Nanobody designs against a Terriglobus DUF721 protein

The target is a DUF721 domain-containing protein from Terriglobus, and the sequence used may be a single domain of it. The site spans helices, neighbouring strands and the C-terminal tail. The binder is a 113-residue nanobody, numbered sequentially along its chain rather than by an antibody scheme. Nothing here is measured: all structures and effects on binding are computed.

Target sequence: MQTMRDLLRSVLGDSLSALPPVERLAAAWPVAAGSSIAVHSLVARLEGTVVTVHVADRAWLQQLRSMTPQLRGELSRIARVPLTDILFEYSHD

Starting nanobody: QVQLVESGGGLVQPGRSLRLSCAASGYTISDSPLAWYRQAPGKQRELVASIFSGGSTYYADSVKGRFTISRDNGKNTVYLQMNSLKPEDTAVYYCNVGYKGYWGQGTQVTVSS

Predicted starting complex, target first:
Amino acid sequence: MQTMRDLLRSVLGDSLSALPPVERLAAAWPVAAGSSIAVHSLVARLEGTVVTVHVADRAWLQQLRSMTPQLRGELSRIARVPLTDILFEYSHD
Amino acid sequence: QVQLVESGGGLVQPGRSLRLSCAASGYTISDSPLAWYRQAPGKQRELVASIFSGGSTYYADSVKGRFTISRDNGKNTVYLQMNSLKPEDTAVYYCNVGYKGYWGQGTQVTVSS
């Protein structure tokens, strides 16, 4: 029996196929990272296979960086965009 | 449904200012991260500025000190004040509701002498 999370991920991926890569990543980010992370972060840009995510709260940086392999895999799968890395950045200003 | 309509773009000379507006309908903007992205010809969309629900703001290094994002919850509108415009700011500018993934259709900004 398919979980609700798995079903939502599958349906979202099919719906995103018409969008350019950055738009797909931005739409997929809340699903991959979960809502508590997504309300404090935004996909900023894609350079080759490396996506950069801006994070609003410095307190999240260390945790998000430690989760990068899992987040990269989920984000790449849901958005259908090949990724080799996620870079997390914070701007104090 | 949810609709985002950008306006305020145009052709201006370097050093001038523009103010972009994004009016939202079908959605109350106060609850989500709001952002402006831009897409220059031949490039992918990139985040320019954002304002989060707690009021904190974020700017790309290339625009920091020159651009200011703000919102007016009473008008359900987010703004981008763009000062000291440079030719490299030439792009289509898109409004985005980050958590919900909504995009407007974009407004063209061209900075040229």

At the start, the nanobody's framework residues Y37 and L47 hydrogen-bond to the target backbone at V43 and A44, while its R45 and K64 form salt bridges with target E23 and D93. All three CDR loops also touch the target. Each design is made from, and compared with, the best one so far, called the parent. Replacements always refer to the nanobody.

The first design is S50F, in CDR2, where the serine only grazes target L42. Here the replacement is predicted to lower binding, and it is dropped. The nanobody adopts a different pose, with F50 against target A33 and M67. The original arrangement probably lacks room for the ring.

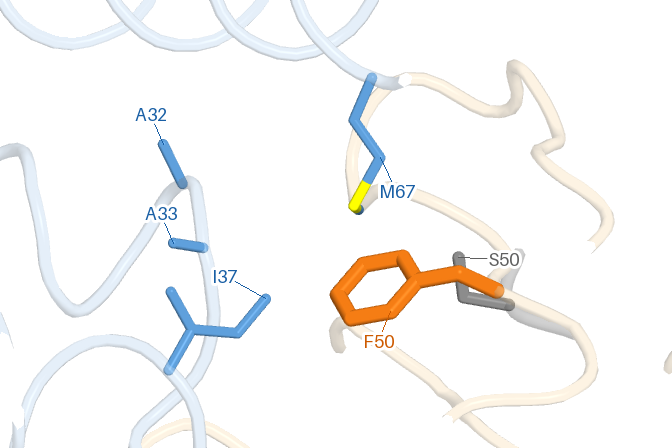
S50F near target A32, A33, I37 and M67, with the old binder laid onto the new pose, the old side chain gray, the new one orange and target residues blue. These views use one predicted model apiece and draw its polar contacts as dashes; some don't hold up in repeat predictions, and the text doesn't count them.

A35Y/F52H/S56I spans CDR1 and CDR2. The parent's A35 and S56 brush target L42 and A56 respectively, while F52 packs against target H40, S41, L42 and A56. Looking at this combination, the predicted binding verdict is strongly unfavorable. No reliable pose emerges. Crowding at 35 or a smaller, more polar ring at 52 could be responsible, but the effects cannot be separated.

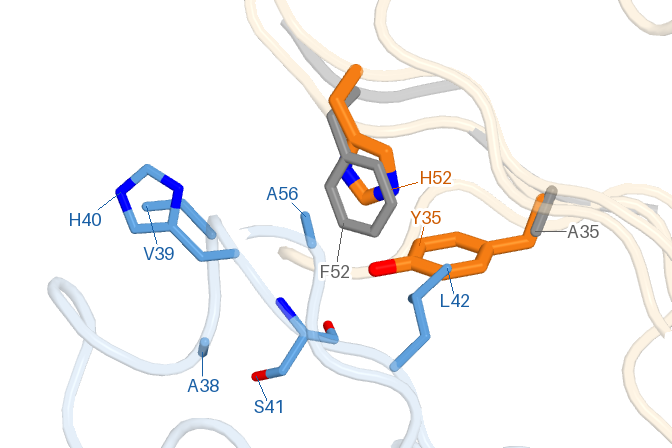
F52H and A35Y laid onto the parent's pose, near target V39, H40, S41, L42 and A56.

S50Y/Y59M changes two CDR2 residues that make only light contact, S50 with target L42 and Y59 with target D93. In this variant, predicted recognition of the target is far poorer, and the complex cannot be placed with confidence. A ring at 50 is again suspect, although the methionine may contribute.

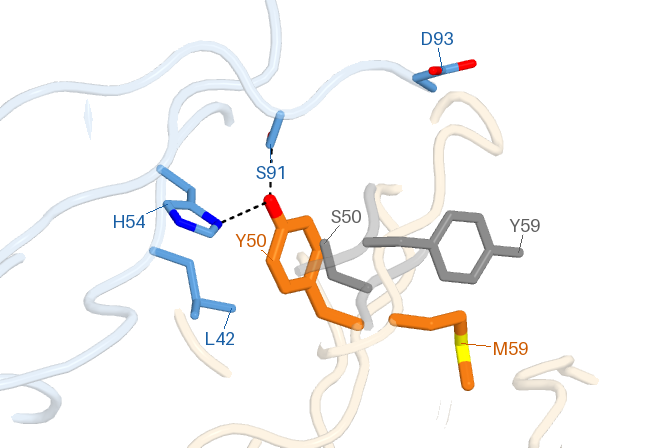
S50Y and Y59M with target L42, H54, S91 and D93.

P33L/A35V/Y58L alters CDR1 and CDR2. P33 rests on target V39 and L42, and A35 grazes that same leucine. Y58 hydrogen-bonds to target H54 and E89 and packs against H54 and S91. Here the replacements are predicted to lower binding sharply, leaving no dependable pose. They add bulk beside target L42 and remove the tyrosine's hydrogen bonds, and either might matter.

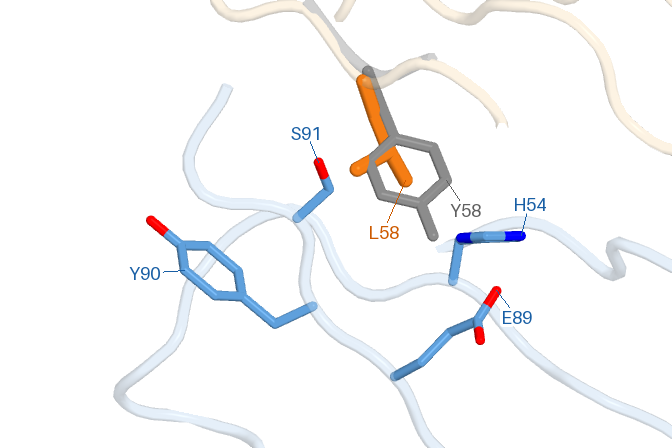
Y58L laid onto the parent's pose, near target H54, E89, Y90 and S91.

F52W enlarges the CDR2 ring that lies across target H40, S41, L42 and A56. Looking at F52W, the computed binding verdict is unfavorable. The tryptophan keeps those contacts and reaches target H54 and S91. Elsewhere, the nanobody's Y59 gains a backbone hydrogen bond to target D93, while its Q44 leaves target V22. The contacts do not explain the decline, and touching more residues need not mean a better fit.

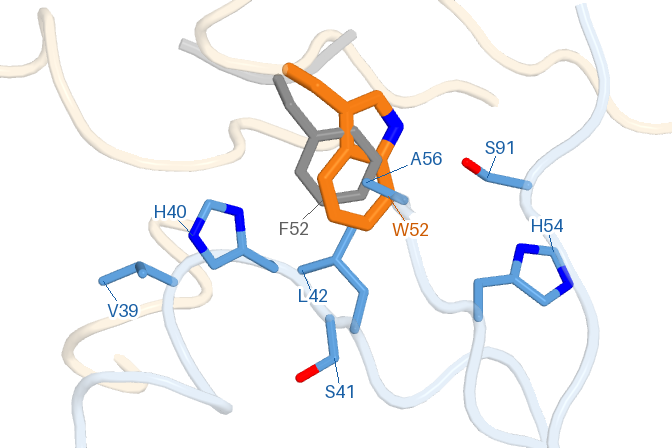
F52W with target H40, S41, L42, H54, A56 and S91.

F52L puts a branched aliphatic side chain in place of the same ring over target H40 to L42 and A56. In the F52L variant, modelled recognition is much poorer, with no trustworthy pose. Since leucine is also hydrophobic, this patch probably needs the broad, flat face of a ring. The starting nanobody remains the parent.

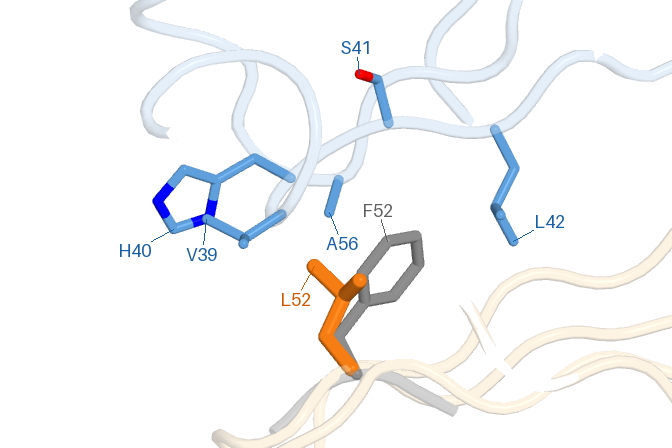
F52L laid onto the parent's pose, near target V39, H40, S41, L42 and A56.

Y59R replaces the CDR2 tyrosine that just reaches target D93. Here the replacement is predicted to raise binding, and this design becomes the parent. R59 packs against D93 and forms a salt bridge with it. The nanobody's T57 also gains a hydrogen bond to D93, while its W103 loses contact with target E23. A long, positive side chain likely suits the target's acidic tail better than a neutral ring.

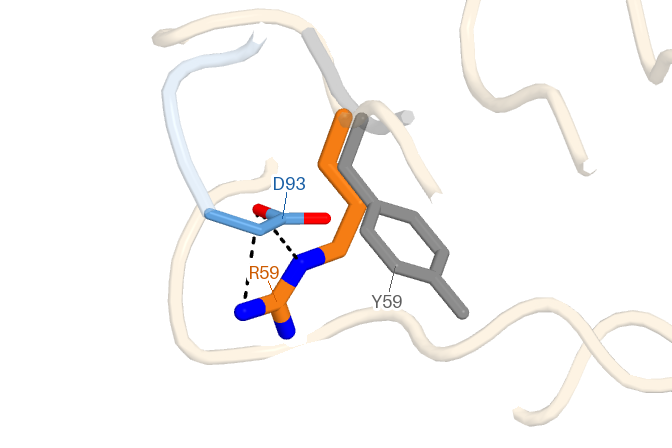
Y59R with target D93.

P33S/Y58W changes the proline on target V39 and L42, and the tyrosine that now packs against target H54 and hydrogen-bonds to E89. Looking at this pair, the predicted binding verdict is strongly unfavorable. S33 hydrogen-bonds to the backbone of target V39 and still touches L42, while W58 packs against target H54 and S91 without the bond to E89. The nanobody's Q44 and Y99 lose their contacts with target V22 and P30 respectively. These distant losses suggest a shift in seating, which either replacement could cause.

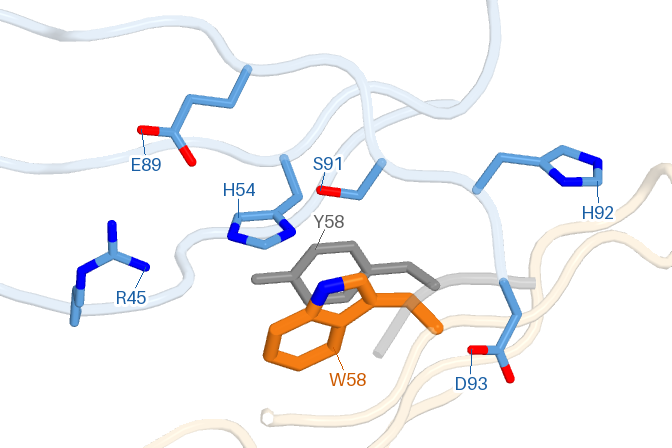
Y58W with target H54, E89, S91 and D93.

A35L enlarges the CDR1 alanine at the edge of target L42. In the A35L variant, predicted recognition is far poorer, and no convincing pose is found. This single replacement suggests that there is little spare room at 35, consistent with the earlier combinations carrying tyrosine or valine there.

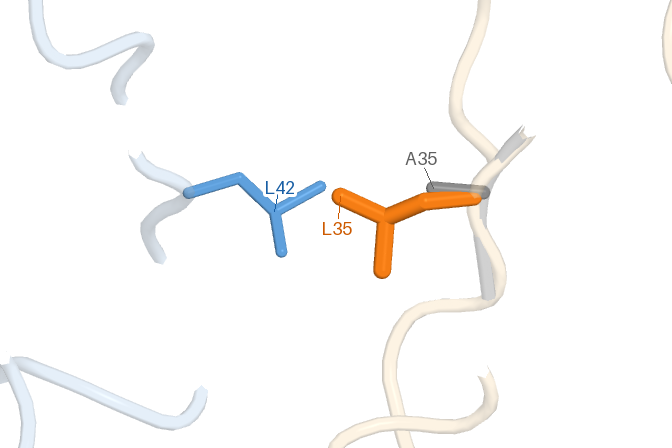
A35L laid onto the parent's pose, beside target L42.

Y58T/R59L/Y99P reaches into CDR2 and CDR3. Y58 contacts target H54 and E89, R59 pairs with target D93, and Y99 lies on target P30, S35, A38 and V39. Here the replacements are predicted to lower binding greatly, and the pose becomes unreliable. Leucine cannot form the salt bridge and proline may distort CDR3, but neither is tested alone.

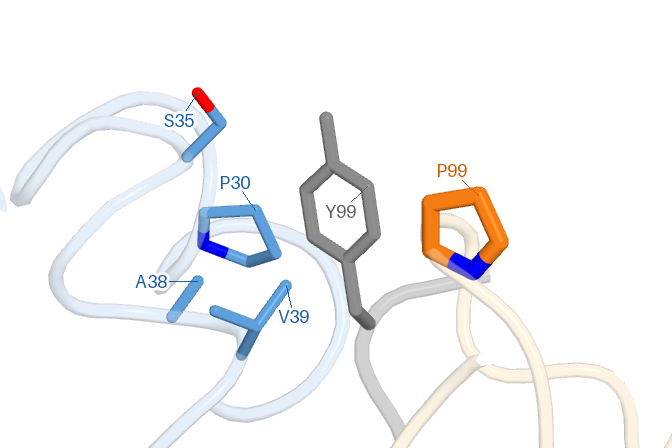
Y99P laid onto the parent's pose, near target P30, S35, A38 and V39.

P33Y places an aromatic residue in CDR1 where proline meets target V39 and L42. Looking at P33Y, the modelled binding verdict is heavily unfavorable, with no credible placement of the nanobody. Tyrosine is probably too large to fit this close to the target.

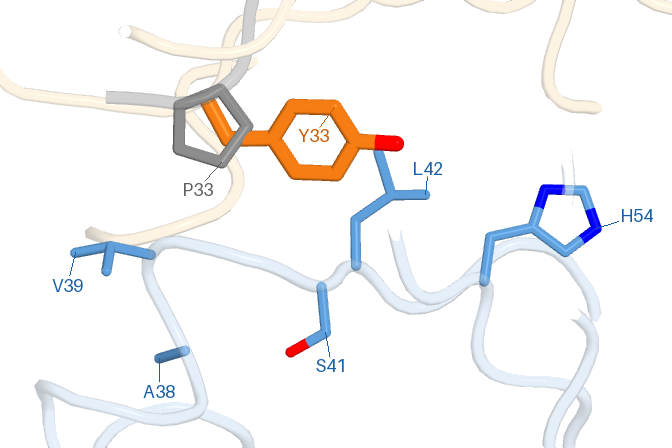
P33Y with target A38, V39, S41, L42 and H54.

D31N/Y58D/N96S touches all three CDRs. D31 has no steady target contact, Y58 meets target H54 and E89, and N96 skims target L42. In this variant, predicted recognition is much poorer. Neither N31 nor S96 holds a contact, while D58 hydrogen-bonds to target H54 and packs against H54 and S91. The nanobody's L47 gains contact with H54 as its F52 loses it. A negative charge near target E89 and D93 may be costly, though the other replacements could share the blame.

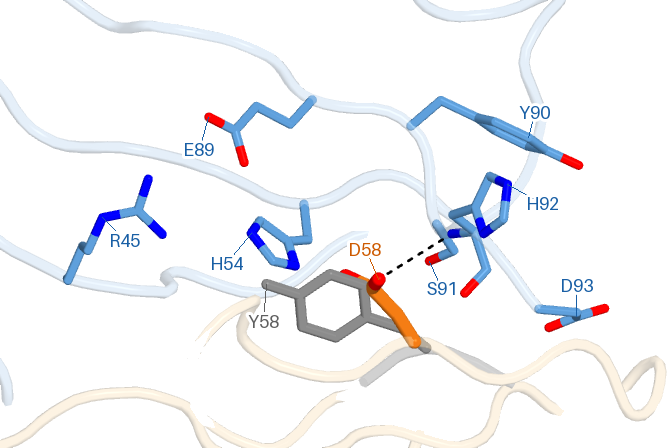
Y58D with target H54, E89, S91 and D93.

F52Y/Y58F adds a hydroxyl to one CDR2 ring and removes it from another. In the parent, F52 covers target H40, S41, L42, H54 and A56, while Y58 packs against target H54 and hydrogen-bonds to E89. Here the pair is predicted to raise binding, and both replacements are carried forward. Y52 keeps the packing and adds a hydrogen bond to target H54, while F58 lies against target H54 and S91. Keeping the ring's shape at 52 while adding a polar bond plausibly helps, although neither change is isolated. The bond to E89 appears dispensable.

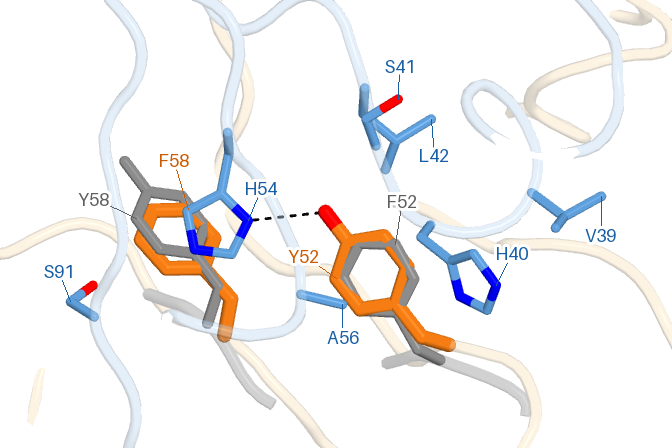
F52Y and Y58F with target H40, S41, L42, H54, A56 and S91.

P33N/N96Y/Y99M changes CDR1 and CDR3. P33 sits on target V39 and L42, N96 barely reaches that leucine, and Y99 now packs against target P30, A38 and V39. Looking at this set, the predicted binding verdict is favorable, and it becomes the parent. N33 keeps the proline's packing and hydrogen-bonds to the target backbone at A38 and S41. Y96 packs against target A26 and L42 and hydrogen-bonds to the backbone of A26. M99 lies along target S35, A38 and V39. Added backbone bonds and fuller coverage of L42 may explain the gain, which belongs to the set as a whole.

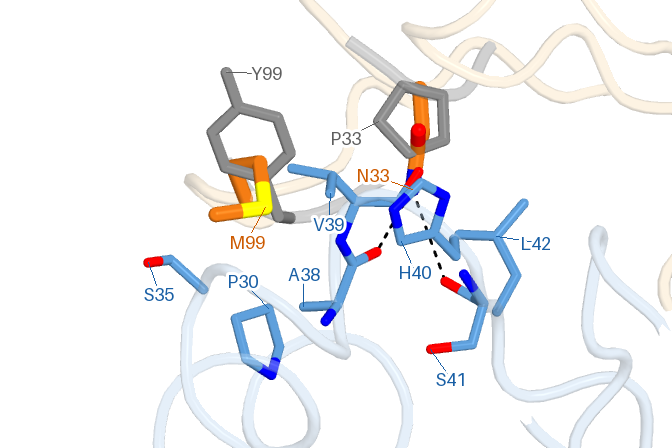
P33N and Y99M with target P30, S35, A38, V39, S41 and L42.

S50L/Y96M replaces the serine grazing target L42 and the tyrosine bridging target A26 and L42. In this variant, modelled recognition is poorer, so the parent stays. Both new side chains pack against L42, but position 96 no longer reaches A26. Nearby contacts rearrange: the nanobody's N33 trades its backbone partner from target S41 to V39, and its Y37 takes over from L47 in touching target L42. Losing A26 or crowding position 50 could each outweigh the added hydrophobic contact.

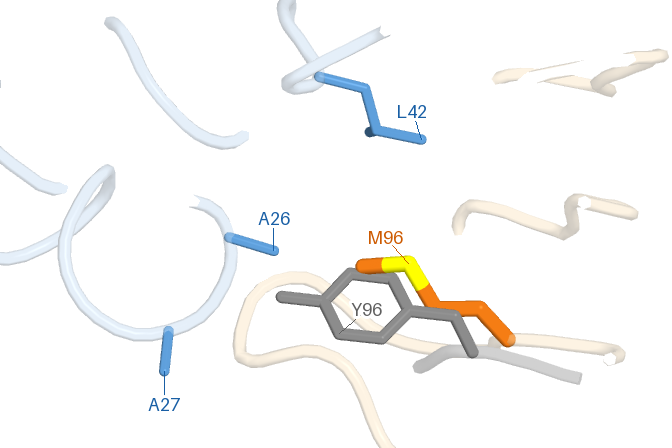
Y96M with target A26, A27 and L42.

S53K/F58T changes two CDR2 residues. S53 hydrogen-bonds to the backbone of target V39, and F58 packs against target H54. Here the pair is predicted to keep binding about steady, and it is not carried forward. K53 makes no lasting contact, and T58 touches target S91. The nanobody's N33 now bonds to the backbone of target V39 instead of S41, its L47 picks up target H54, and its R59 adds a backbone hydrogen bond to target S91. These gains may offset the losses, and a ring at 58 does not seem essential in this setting.

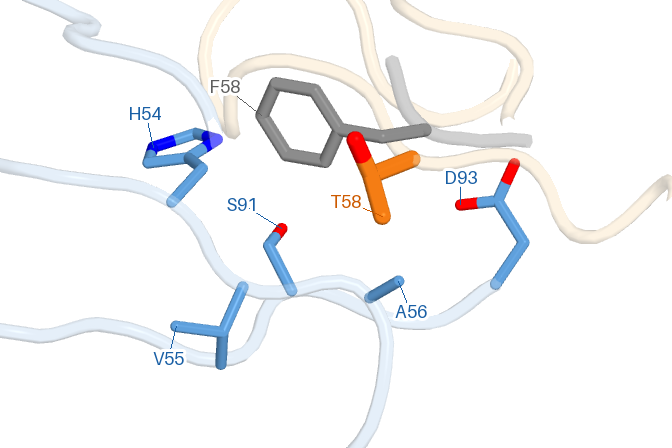
F58T with target H54, A56, S91 and D93.

The best design overall is P33N/F52Y/Y58F/Y59R/N96Y/Y99M. It is predicted to bind far better than the starting nanobody, and its interface is modelled with confidence.

Final nanobody: QVQLVESGGGLVQPGRSLRLSCAASGYTISDSNLAWYRQAPGKQRELVASIYSGGSTFRADSVKGRFTISRDNGKNTVYLQMNSLKPEDTAVYYCYVGMKGYWGQGTQVTVSS

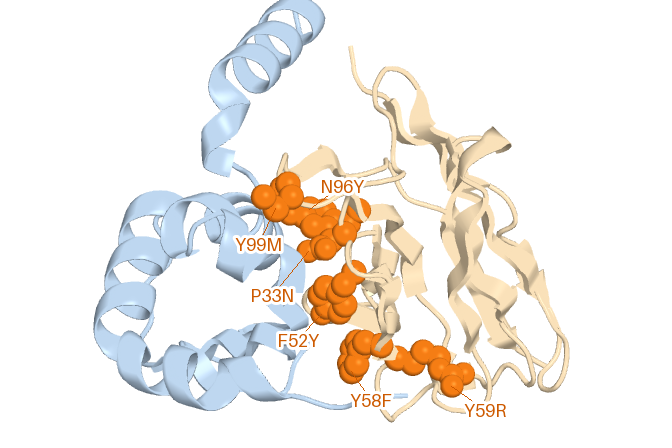
The final complex, with the target pale blue, the nanobody pale orange and side chains that differ from the start shown as orange spheres.

Against this target, the predictions favor a nanobody that surrounds target L42 without crowding it and bonds to the exposed backbone nearby. The best design retains framework Y37 and L47 against target V43 and A44, and framework R45 against target E23, though none of these is varied. Position 52 favors a six-membered aromatic ring, with tyrosine also bonding to target H54. Position 59 favors arginine opposite target D93. As a set, asparagine at 33, tyrosine at 96 and methionine at 99 suit the target's helices and adjoining strand. Position 58 accepts phenylalanine, or threonine alongside K53.

The predictions argue against enlarging the nanobody's A35 or S50, against tyrosine at 33, and against leucine or tryptophan at 52. Aspartate or tryptophan at 58 and proline at 99 also warrant caution, although they appear only in combinations.